Sequence changes in a minibinder against a Bacillaceae group-specific protein

The surface that the binder covers is an exposed β-strand and a neighboring loop on a group-specific protein from Bacillaceae, which may be represented here by a single domain. The binder is an 85-residue minibinder. All structures and outcomes are computed rather than measured, so every effect on binding is a prediction.

Target sequence: MFDPTAFDNLKTVLEGAVYDADLDGSISVTGRKDLVDLAAMSRVYEIQFQLKESKDAAAVFRLAMSLPELSGELLKTNDVHSCEIGLTFHEKGPEEFTFAKRMIEEDWGVNFKVRHQVMYDVPFKEYSHVYHVQFGRSISEDHVDDLMAMTEHAITTLEKIAEGGS

Starting binder sequence: GPLAKFKFNDDIDVEVFSLEYDPATNTLTAVVRLIDKDGNTRTQRMTFDYNTGTIIIDILEEDPDFNVSPDFDKLIELLAILAKQ

Co-folded model of the target and the binder:
């Protein structure tokens, strides 16, 4: 009898929640990666999406599980298996300062630090912003409802970023 | 302590905590603290990639009221001069 891993189950939940939103027309999926990162010794899944009416902002969820953790599950040496969960928001525009960092902090609460990176090429055309929400925790199959709620909440945050906080 | 301190303009003082050119990647990287007139600070890592012309700014720490910005192109030029000393 074949049982899916915790990683595969969490991936399926996240992917399903995002594609349900794609099917209802609120977002478009713009990228997916499912890979093994040999340098980090981990399995990684990423899914990227944007609002259908706005191309200037995007969200990316990332799930990662170390190969030792994955092998412990496959060999049945551990009872509870967990993934690292990451969320980044991406924004492009003419402004070095935006209200997006504050909007993300307000939506996700004081418990999560937001790292902010600003990038541009010389000669200047536009800024690229990356906002990484630092959850500082892992998730397991016990947190499926949280993962679904996080997906809905990320779409709400993306809508606020796209509207410029007005 | 910082490796260097200077006044960038009337509104901004700069403290440099690290400064390195990496010839393998052709990049200049610095950790700097920007200080406004009120004493609010932002600490950031700045990387300039000479191959691509890309400037990357990682915001490491920032006081809530900090909202001044240097011309980063000019700040990178000054940091490059400092790195040659």
């Amino acid at each position: 009898m074949f049982d899916p891993t915790a990683f595969d189950n969490l991936k399926t939940v996240l992917e399903g929640a995002v594609y349900d939103a794609d099917l209802d027309g609120s977002i478009s999926v713009t990228g997916r990666k499912d890979l093994v990162d040999l340098a980090a010794m981990s399995r990684v899944y990423e899914i990227q999406f944007q609002l259908k009416e706005s191309k200037d902002a995007a969200a990316v969820f990332r799930l990662a599980m170390s190969l030792p953790e994955l092998s412990g599950e496959l060999l049945k040496t551990n009872d509870v298996h967990s993934c690292e969960i990451g969320l980044t928001f991406h924004e492009k525009g003419p402004e070095e300062f935006t209200f997006a960092k504050r909007m993300i902090e307000e939506d996700w609460g004081v418990n999560f630090k937001v790292r902010h990176q600003v990038m541009y090429d010389v000669p200047f055309k536009e800024y690229s912003h990356v906002y990484h929400v630092q959850f500082g925790r892992s998730i397991s199959e016990d947190h499926v409802d949280d993962l679904m709620a996080m997906t809905e909440h990320a779409i709400t945050t993306l809508e606020k970023i796209a509207e410029g906080g007005s | 302590g910082p490796l260097a301190k200077f006044k960038f303009n009337d509104d901004i003082d700069v403290e440099v905590f690290s400064l390195e050119y990496d010839p393998a990647t052709n990049t200049l990287t610095a950790v700097v603290r920007l200080i406004d007139k009120d004493g609010n600070t932002r600490t950031q890592r700045m990387t300039f990639d000479y191959n691509t012309g890309t400037i990357i700014i990682d915001i490491l720490e920032e006081d809530p009221d900090f909202n001044v910005s240097p011309d980063f192109d000019k700040l990178i030029e000054l940091l490059a001069i400092l790195a040659k000393q």

In the starting model, the binder's fifth strand pairs with the target strand running from His116 to Val122. Binder residues Gly53, Ile55, Ile57 and Ile59 form backbone hydrogen bonds with target Val122, Tyr120, Val118 and His116, respectively. The binder's fourth strand, first helix and the loop before that helix also reach the target, notably at loop residues Glu96 and Phe97. All changes are made in the binder, and each variant is compared with the parent sequence, meaning the best design up to that point.

The first variant has tyrosine in place of Arg42, serine in place of Ile55 and phenylalanine in place of Ile56, and it is predicted to hurt binding severely. No reliable bound arrangement emerges. In the parent, Arg42 on the fourth strand forms a salt bridge with target Glu96, while the two isoleucines rest against the target strand. Losing the charge and disturbing that nonpolar packing could both contribute.

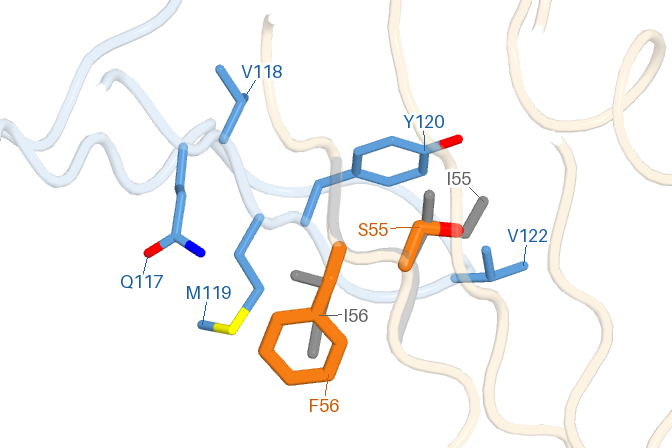
Serine in place of Ile55 and phenylalanine in place of Ile56 near target Gln117, Met119, Tyr120 and Val122, with old side chains gray, new ones orange and target residues blue. Each close-up shows one of several predicted models, with close polar atoms joined by dashes; some don't hold up in repeat predictions, and the text doesn't count them.

With lysine in place of Ile57, asparagine in place of Leu60 and leucine in place of Ser69, the binder is expected to grip far more loosely than the parent, and its placement becomes uncertain. Leucine cannot keep the hydrogen bond from loop residue Ser69 to target Glu96, and lysine brings a charge into the paired strand opposite target Val118. Leu60 has no consistent target contact to lose.

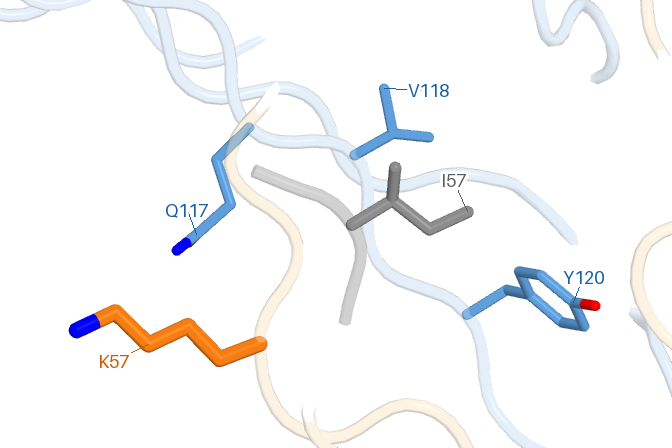
Lysine in place of Ile57, overlaid on the parent pose, near target Gln117, Val118 and Tyr120.

The model suggests that valine in place of Ile59 lowers affinity. Both residues make the backbone hydrogen bond to target His116 and lie against it, so the contacts alone do not explain the loss. Valine is one carbon smaller and may fill the space less completely.

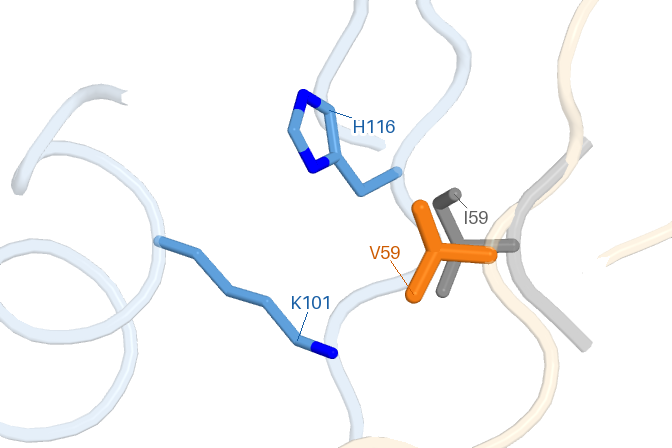
Valine in place of Ile59 near target Lys101 and His116.

For tyrosine in place of Asn67, predicted binding moves in neither direction. The asparagine, in a binder loop, only grazes target Phe97, whereas tyrosine settles against it. The added aromatic contact brings no evident benefit, and the parent sequence stays as it is.

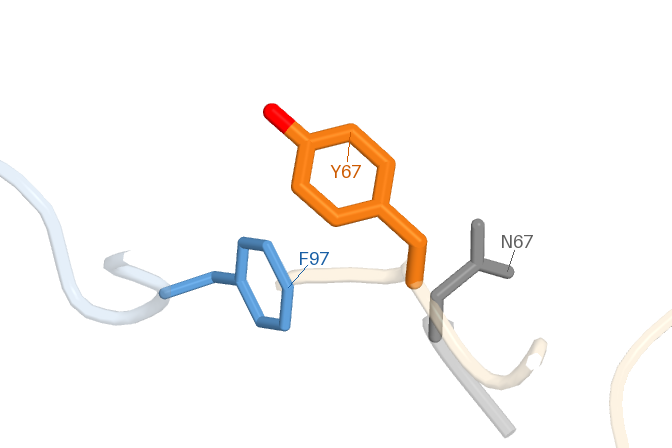
Tyrosine in place of Asn67 beside target Phe97.

Incorporating serine in place of Thr54, alanine in place of Ile56 and asparagine in place of Asp73 is predicted to reduce affinity sharply. The model yields no dependable complex. In the parent, Thr54 hydrogen bonds to target Asp121, and Asp73 in the helix to target Tyr120. Serine and asparagine could in principle keep such bonds, while alanine gives up most of the surface that Ile56 lays on target Gln117 and Met119, but no single cause is isolated.

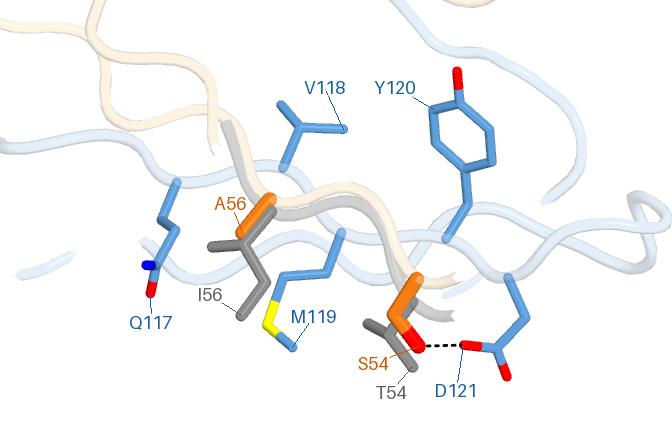
Alanine in place of Ile56 and serine in place of Thr54 along target Gln117 to Asp121.

A variant with arginine in place of Thr54, leucine in place of Ile55 and lysine in place of Glu62 is predicted to help binding, and it becomes the parent sequence. Arg54 turns the hydrogen bond with target Asp121 into a salt bridge. Leu55 keeps its hold on target Tyr120 but leaves Val122, which binder Phe48 now covers, and Lys62, farther along the strand, leans on target Phe97. Elsewhere, binder Ile57 gains packing with Val118 and Asp58 pairs with target Arg115, while binder Arg42 and Phe72 slip off Phe97 and Tyr120, respectively. The new charge pairs are plausible contributors, although the three changes share the credit.

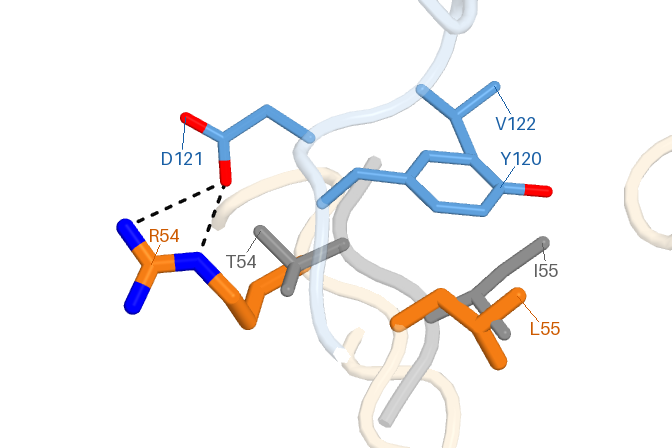
Leucine in place of Ile55 and arginine in place of Thr54 near target Tyr120, Asp121 and Val122.

With threonine in place of Gly53, the expected grip is far looser than the parent's, and the binder finds no well-defined position. Gly53 begins the paired strand with its backbone bond to target Val122. Glycine can adopt backbone angles that a β-branched residue such as threonine strongly disfavors, which may account for the loss.

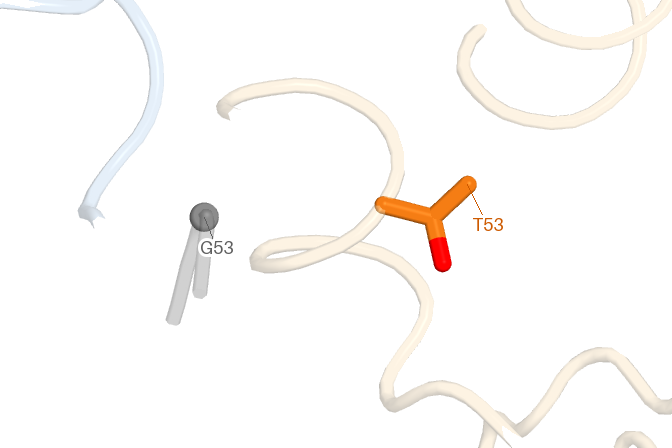
Threonine in place of Gly53, overlaid on the parent pose, with no target residue close enough to be drawn.

The model suggests that serine in place of Gly53, leucine in place of Arg54 and histidine in place of Phe72 leave affinity much lower. The complex is again poorly defined. Besides altering the glycine, this variant removes the charge that pairs with target Asp121 and puts a smaller, more polar ring where the helix meets target Glu96.

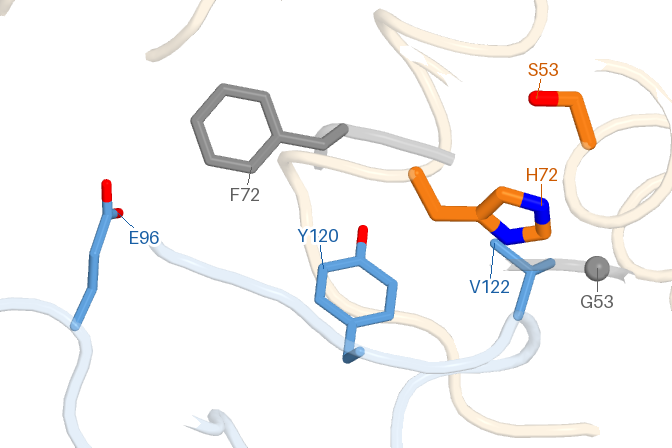
Serine in place of Gly53 and histidine in place of Phe72, overlaid on the parent pose, near target Glu96, Tyr120 and Val122.

For tyrosine in place of Phe72, predicted binding moves upward, and the change is carried forward. The ring still lies against target Glu96, now also touches Tyr120, and gains a hydrogen bond to Glu96. Adding a hydroxyl while keeping the ring appears to suit this partly polar site. The gain comes even though binder Ile56 loses contact with target Met119 and binder Lys62 now sits near the like charge of target Lys101.

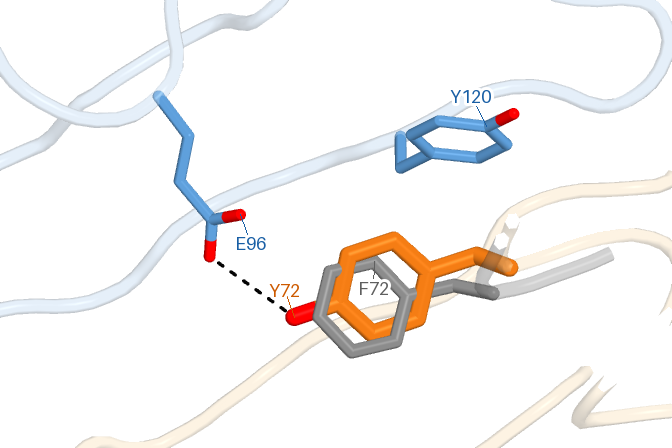
Tyrosine in place of Phe72 near target Glu96 and Tyr120.

Incorporating valine in place of Gly53 is expected to reduce affinity greatly, with no trustworthy placement of the binder. Valine is nonpolar but shaped like threonine, so their similar outcomes point toward branching next to the backbone, rather than polarity, as the difficulty opposite target Val122.

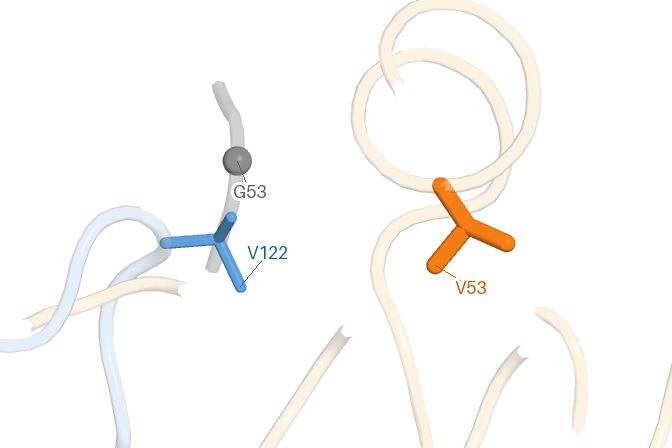
Valine in place of Gly53, overlaid on the parent pose, near target Val122.

Leucine in place of Phe48, leucine in place of Gly53 and histidine in place of Ser69 together appear to hurt predicted binding badly. No convincing complex forms. Phe48, on the fourth strand, and Gly53 both meet target Val122 in the parent, and histidine is much bulkier than the serine that bonds to target Glu96. Any of the three could be responsible.

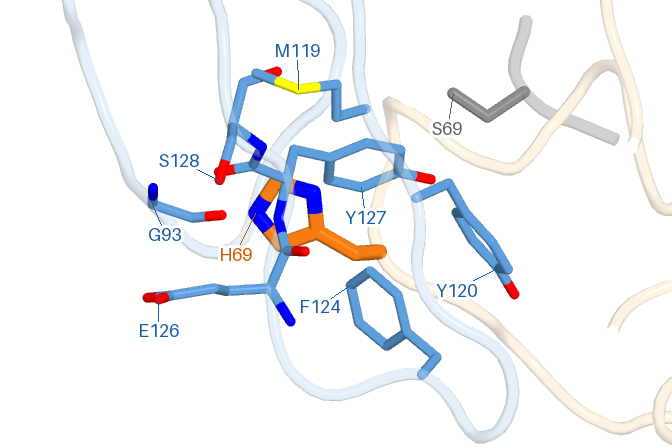
Histidine in place of Ser69, overlaid on the parent pose, near target residues including Met119, Tyr120, Phe124 and Tyr127.

With lysine in place of Phe48, valine in place of Leu55 and lysine in place of Asp58, the modeled grip is far weaker than the parent's. The binder takes a different pose, in which residue 55 bonds to the backbone of target Val122 instead of Tyr120, suggesting that the strands have slipped out of register. Lys48 makes no lasting target contact. Lys58 lies on target Gln117 and Met119, without the aspartate's salt bridge to Arg115 or hydrogen bond to Gln117.

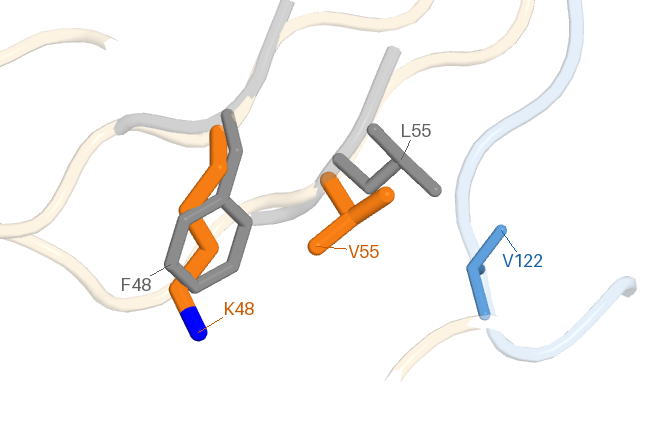
Valine in place of Leu55 and lysine in place of Phe48 near target Val122, with the parent binder overlaid on the new pose.

The model suggests that tyrosine in place of Ile57, glutamate in place of Lys62 and glutamate in place of Asp73 raise affinity, and this variant becomes the parent sequence. Tyr57 keeps the backbone bond and packing with target Val118 and adds a hydrogen bond to Glu96. Glu62, the starting residue restored, gives up contact with target Phe97 but exchanges a likely repulsion from Lys101 for a salt bridge. Glu73 stays against target Val122 without the hydrogen bond to Tyr120, and binder Ile56 regains Met119. The new polar contacts offer a reasonable explanation, though their separate effects are unknown.

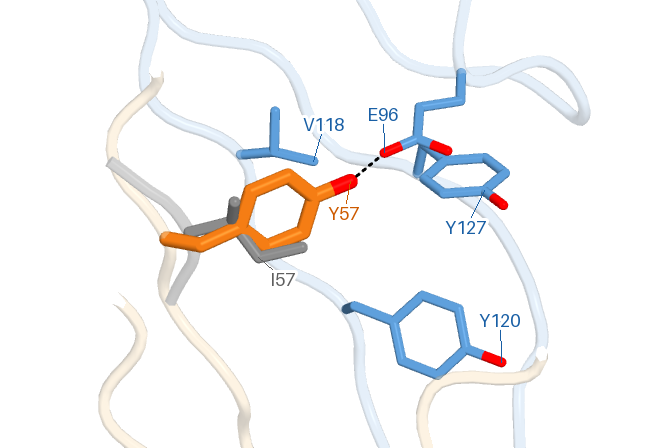
Tyrosine in place of Ile57 near target Glu96, Val118, Tyr120 and Tyr127.

For valine in place of Asn67, predicted binding shows no clear shift, and the change is not kept. Like tyrosine earlier, valine turns a glancing touch on target Phe97 into packing. Binder Arg42 also rests on target Glu96, while binder Glu62 comes near the like-charged target Glu105. Extra nonpolar contact from position 67 again seems to matter little.

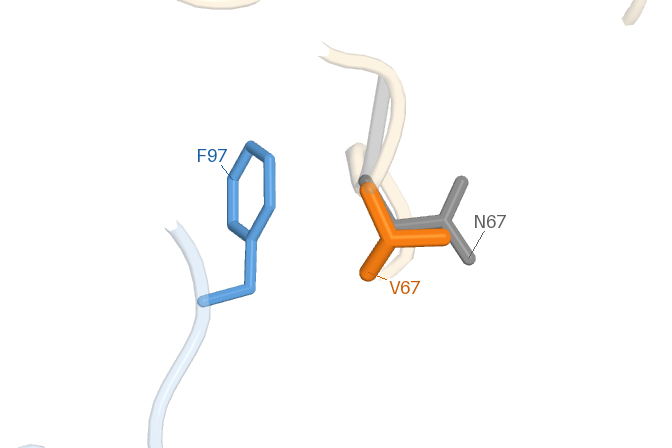
Valine in place of Asn67 beside target Phe97.

Incorporating phenylalanine in place of Tyr57, aspartate in place of Glu62 and tyrosine in place of Phe66 is predicted to reduce affinity. Asp62 retains the salt bridge to target Lys101, and loop residue 66 stays on target Phe97. Phe57 still packs with target Val118 but merely rests against Glu96. The missing hydrogen bond is the most visible difference and a likely cause, although the other changes may contribute.

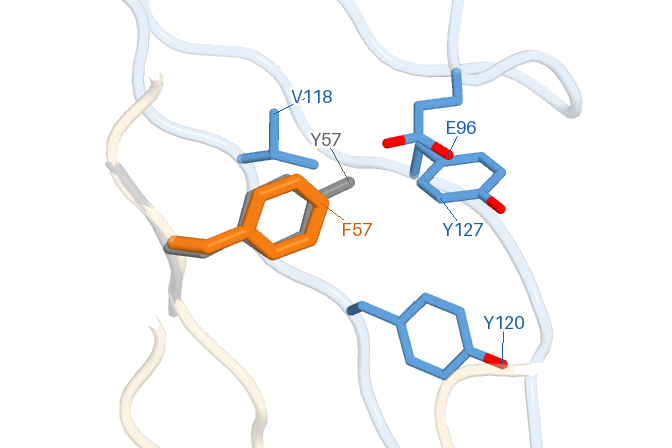
Phenylalanine in place of Tyr57 near target Glu96, Val118, Tyr120 and Tyr127.

Threonine in place of Ile59 is predicted to hurt binding severely. The backbone bond to target His116 survives, but the packing against that residue disappears. A small polar side chain apparently cannot supply the nonpolar cover needed here, consistent with the milder loss for valine.

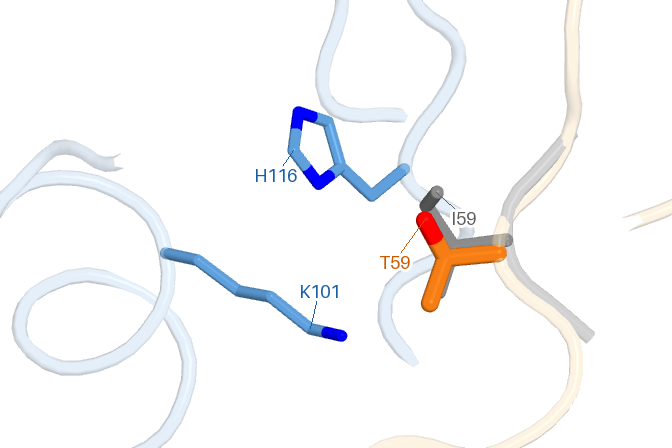
Threonine in place of Ile59 near target Lys101 and His116.

With phenylalanine in place of Ile59, the binder is expected to hold the target more loosely than the parent does. The ring contacts target His116 and Val118, and binder Tyr57 gains packing with Glu96, but the backbone bond to His116 is lost. The larger side chain may pry this end of the strand pair apart. Isoleucine thus seems a closer fit than the smaller and larger residues tried.

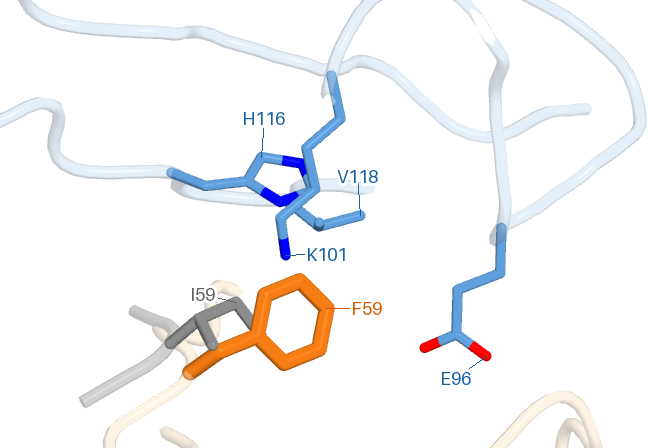
Phenylalanine in place of Ile59 near target Glu96, Lys101, His116 and Val118.

The model suggests that tyrosine in place of each of Arg42, Gly53 and Arg54 lowers affinity. Tyr42 stays on target Phe97 and hydrogen bonds to Glu96, and Tyr54 lies on target Met119 and Asp121, but neither can form the arginine's salt bridge, which may explain the decline. Tyr53 keeps the backbone bond to target Val122 and packs against it. Position 53 can therefore hold a large side chain without β-branching in a modeled complex, at least in this combination.

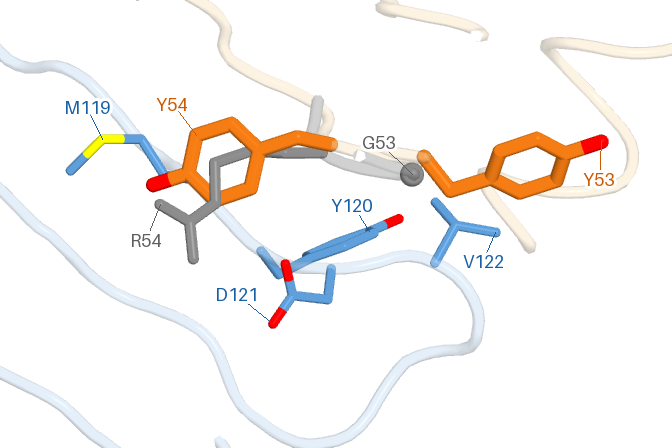
Tyrosines in place of Arg54 and Gly53 along target Met119 to Val122.

The best design overall is the variant that introduces Tyr57, Glu62 and Glu73. It differs from the start by Arg54, Leu55, Tyr57, Tyr72 and Glu73, has a confidently modeled interface, and is predicted to bind far better than the starting design.

Final binder sequence: GPLAKFKFNDDIDVEVFSLEYDPATNTLTAVVRLIDKDGNTRTQRMTFDYNTGRLIYDILEEDPDFNVSPDYEKLIELLAILAKQ

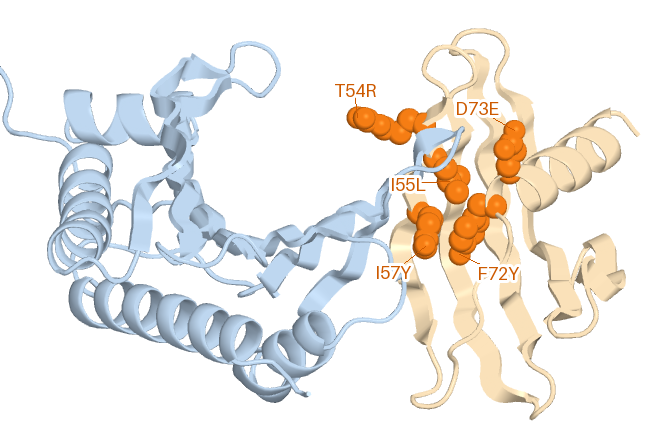
The whole final complex, with the target pale blue, the binder pale orange and side chains that differ from the start shown as orange spheres.

For this target, the predictions favor a binder strand that pairs in register with His116, Val118, Tyr120 and Val122. On the binder, that means glycine at 53, aliphatic side chains at 55 and 56 against target Tyr120 and Met119, and isoleucine at 59 against His116, with Phe48 and Glu73 covering Val122 and Phe66 covering Phe97. Around this core they favor complementary charges: arginines at 42 and 54 for target Glu96 and Asp121, and glutamate at 62 for Lys101, with Asp58 bonding to Gln117. Target Glu96 also takes hydrogen bonds from Ser69 and from tyrosines at 57 and 72, whose rings pack against the target strand. Of the favorable changes, only Tyr72 is tested alone.

The predictions argue most directly against β-branched residues at 53 and against smaller, polar or aromatic replacements at 59. Combinations that remove the arginine salt bridges or the hydroxyl at 57 or 69 also fare worse, and added packing from position 67 offers no predicted gain.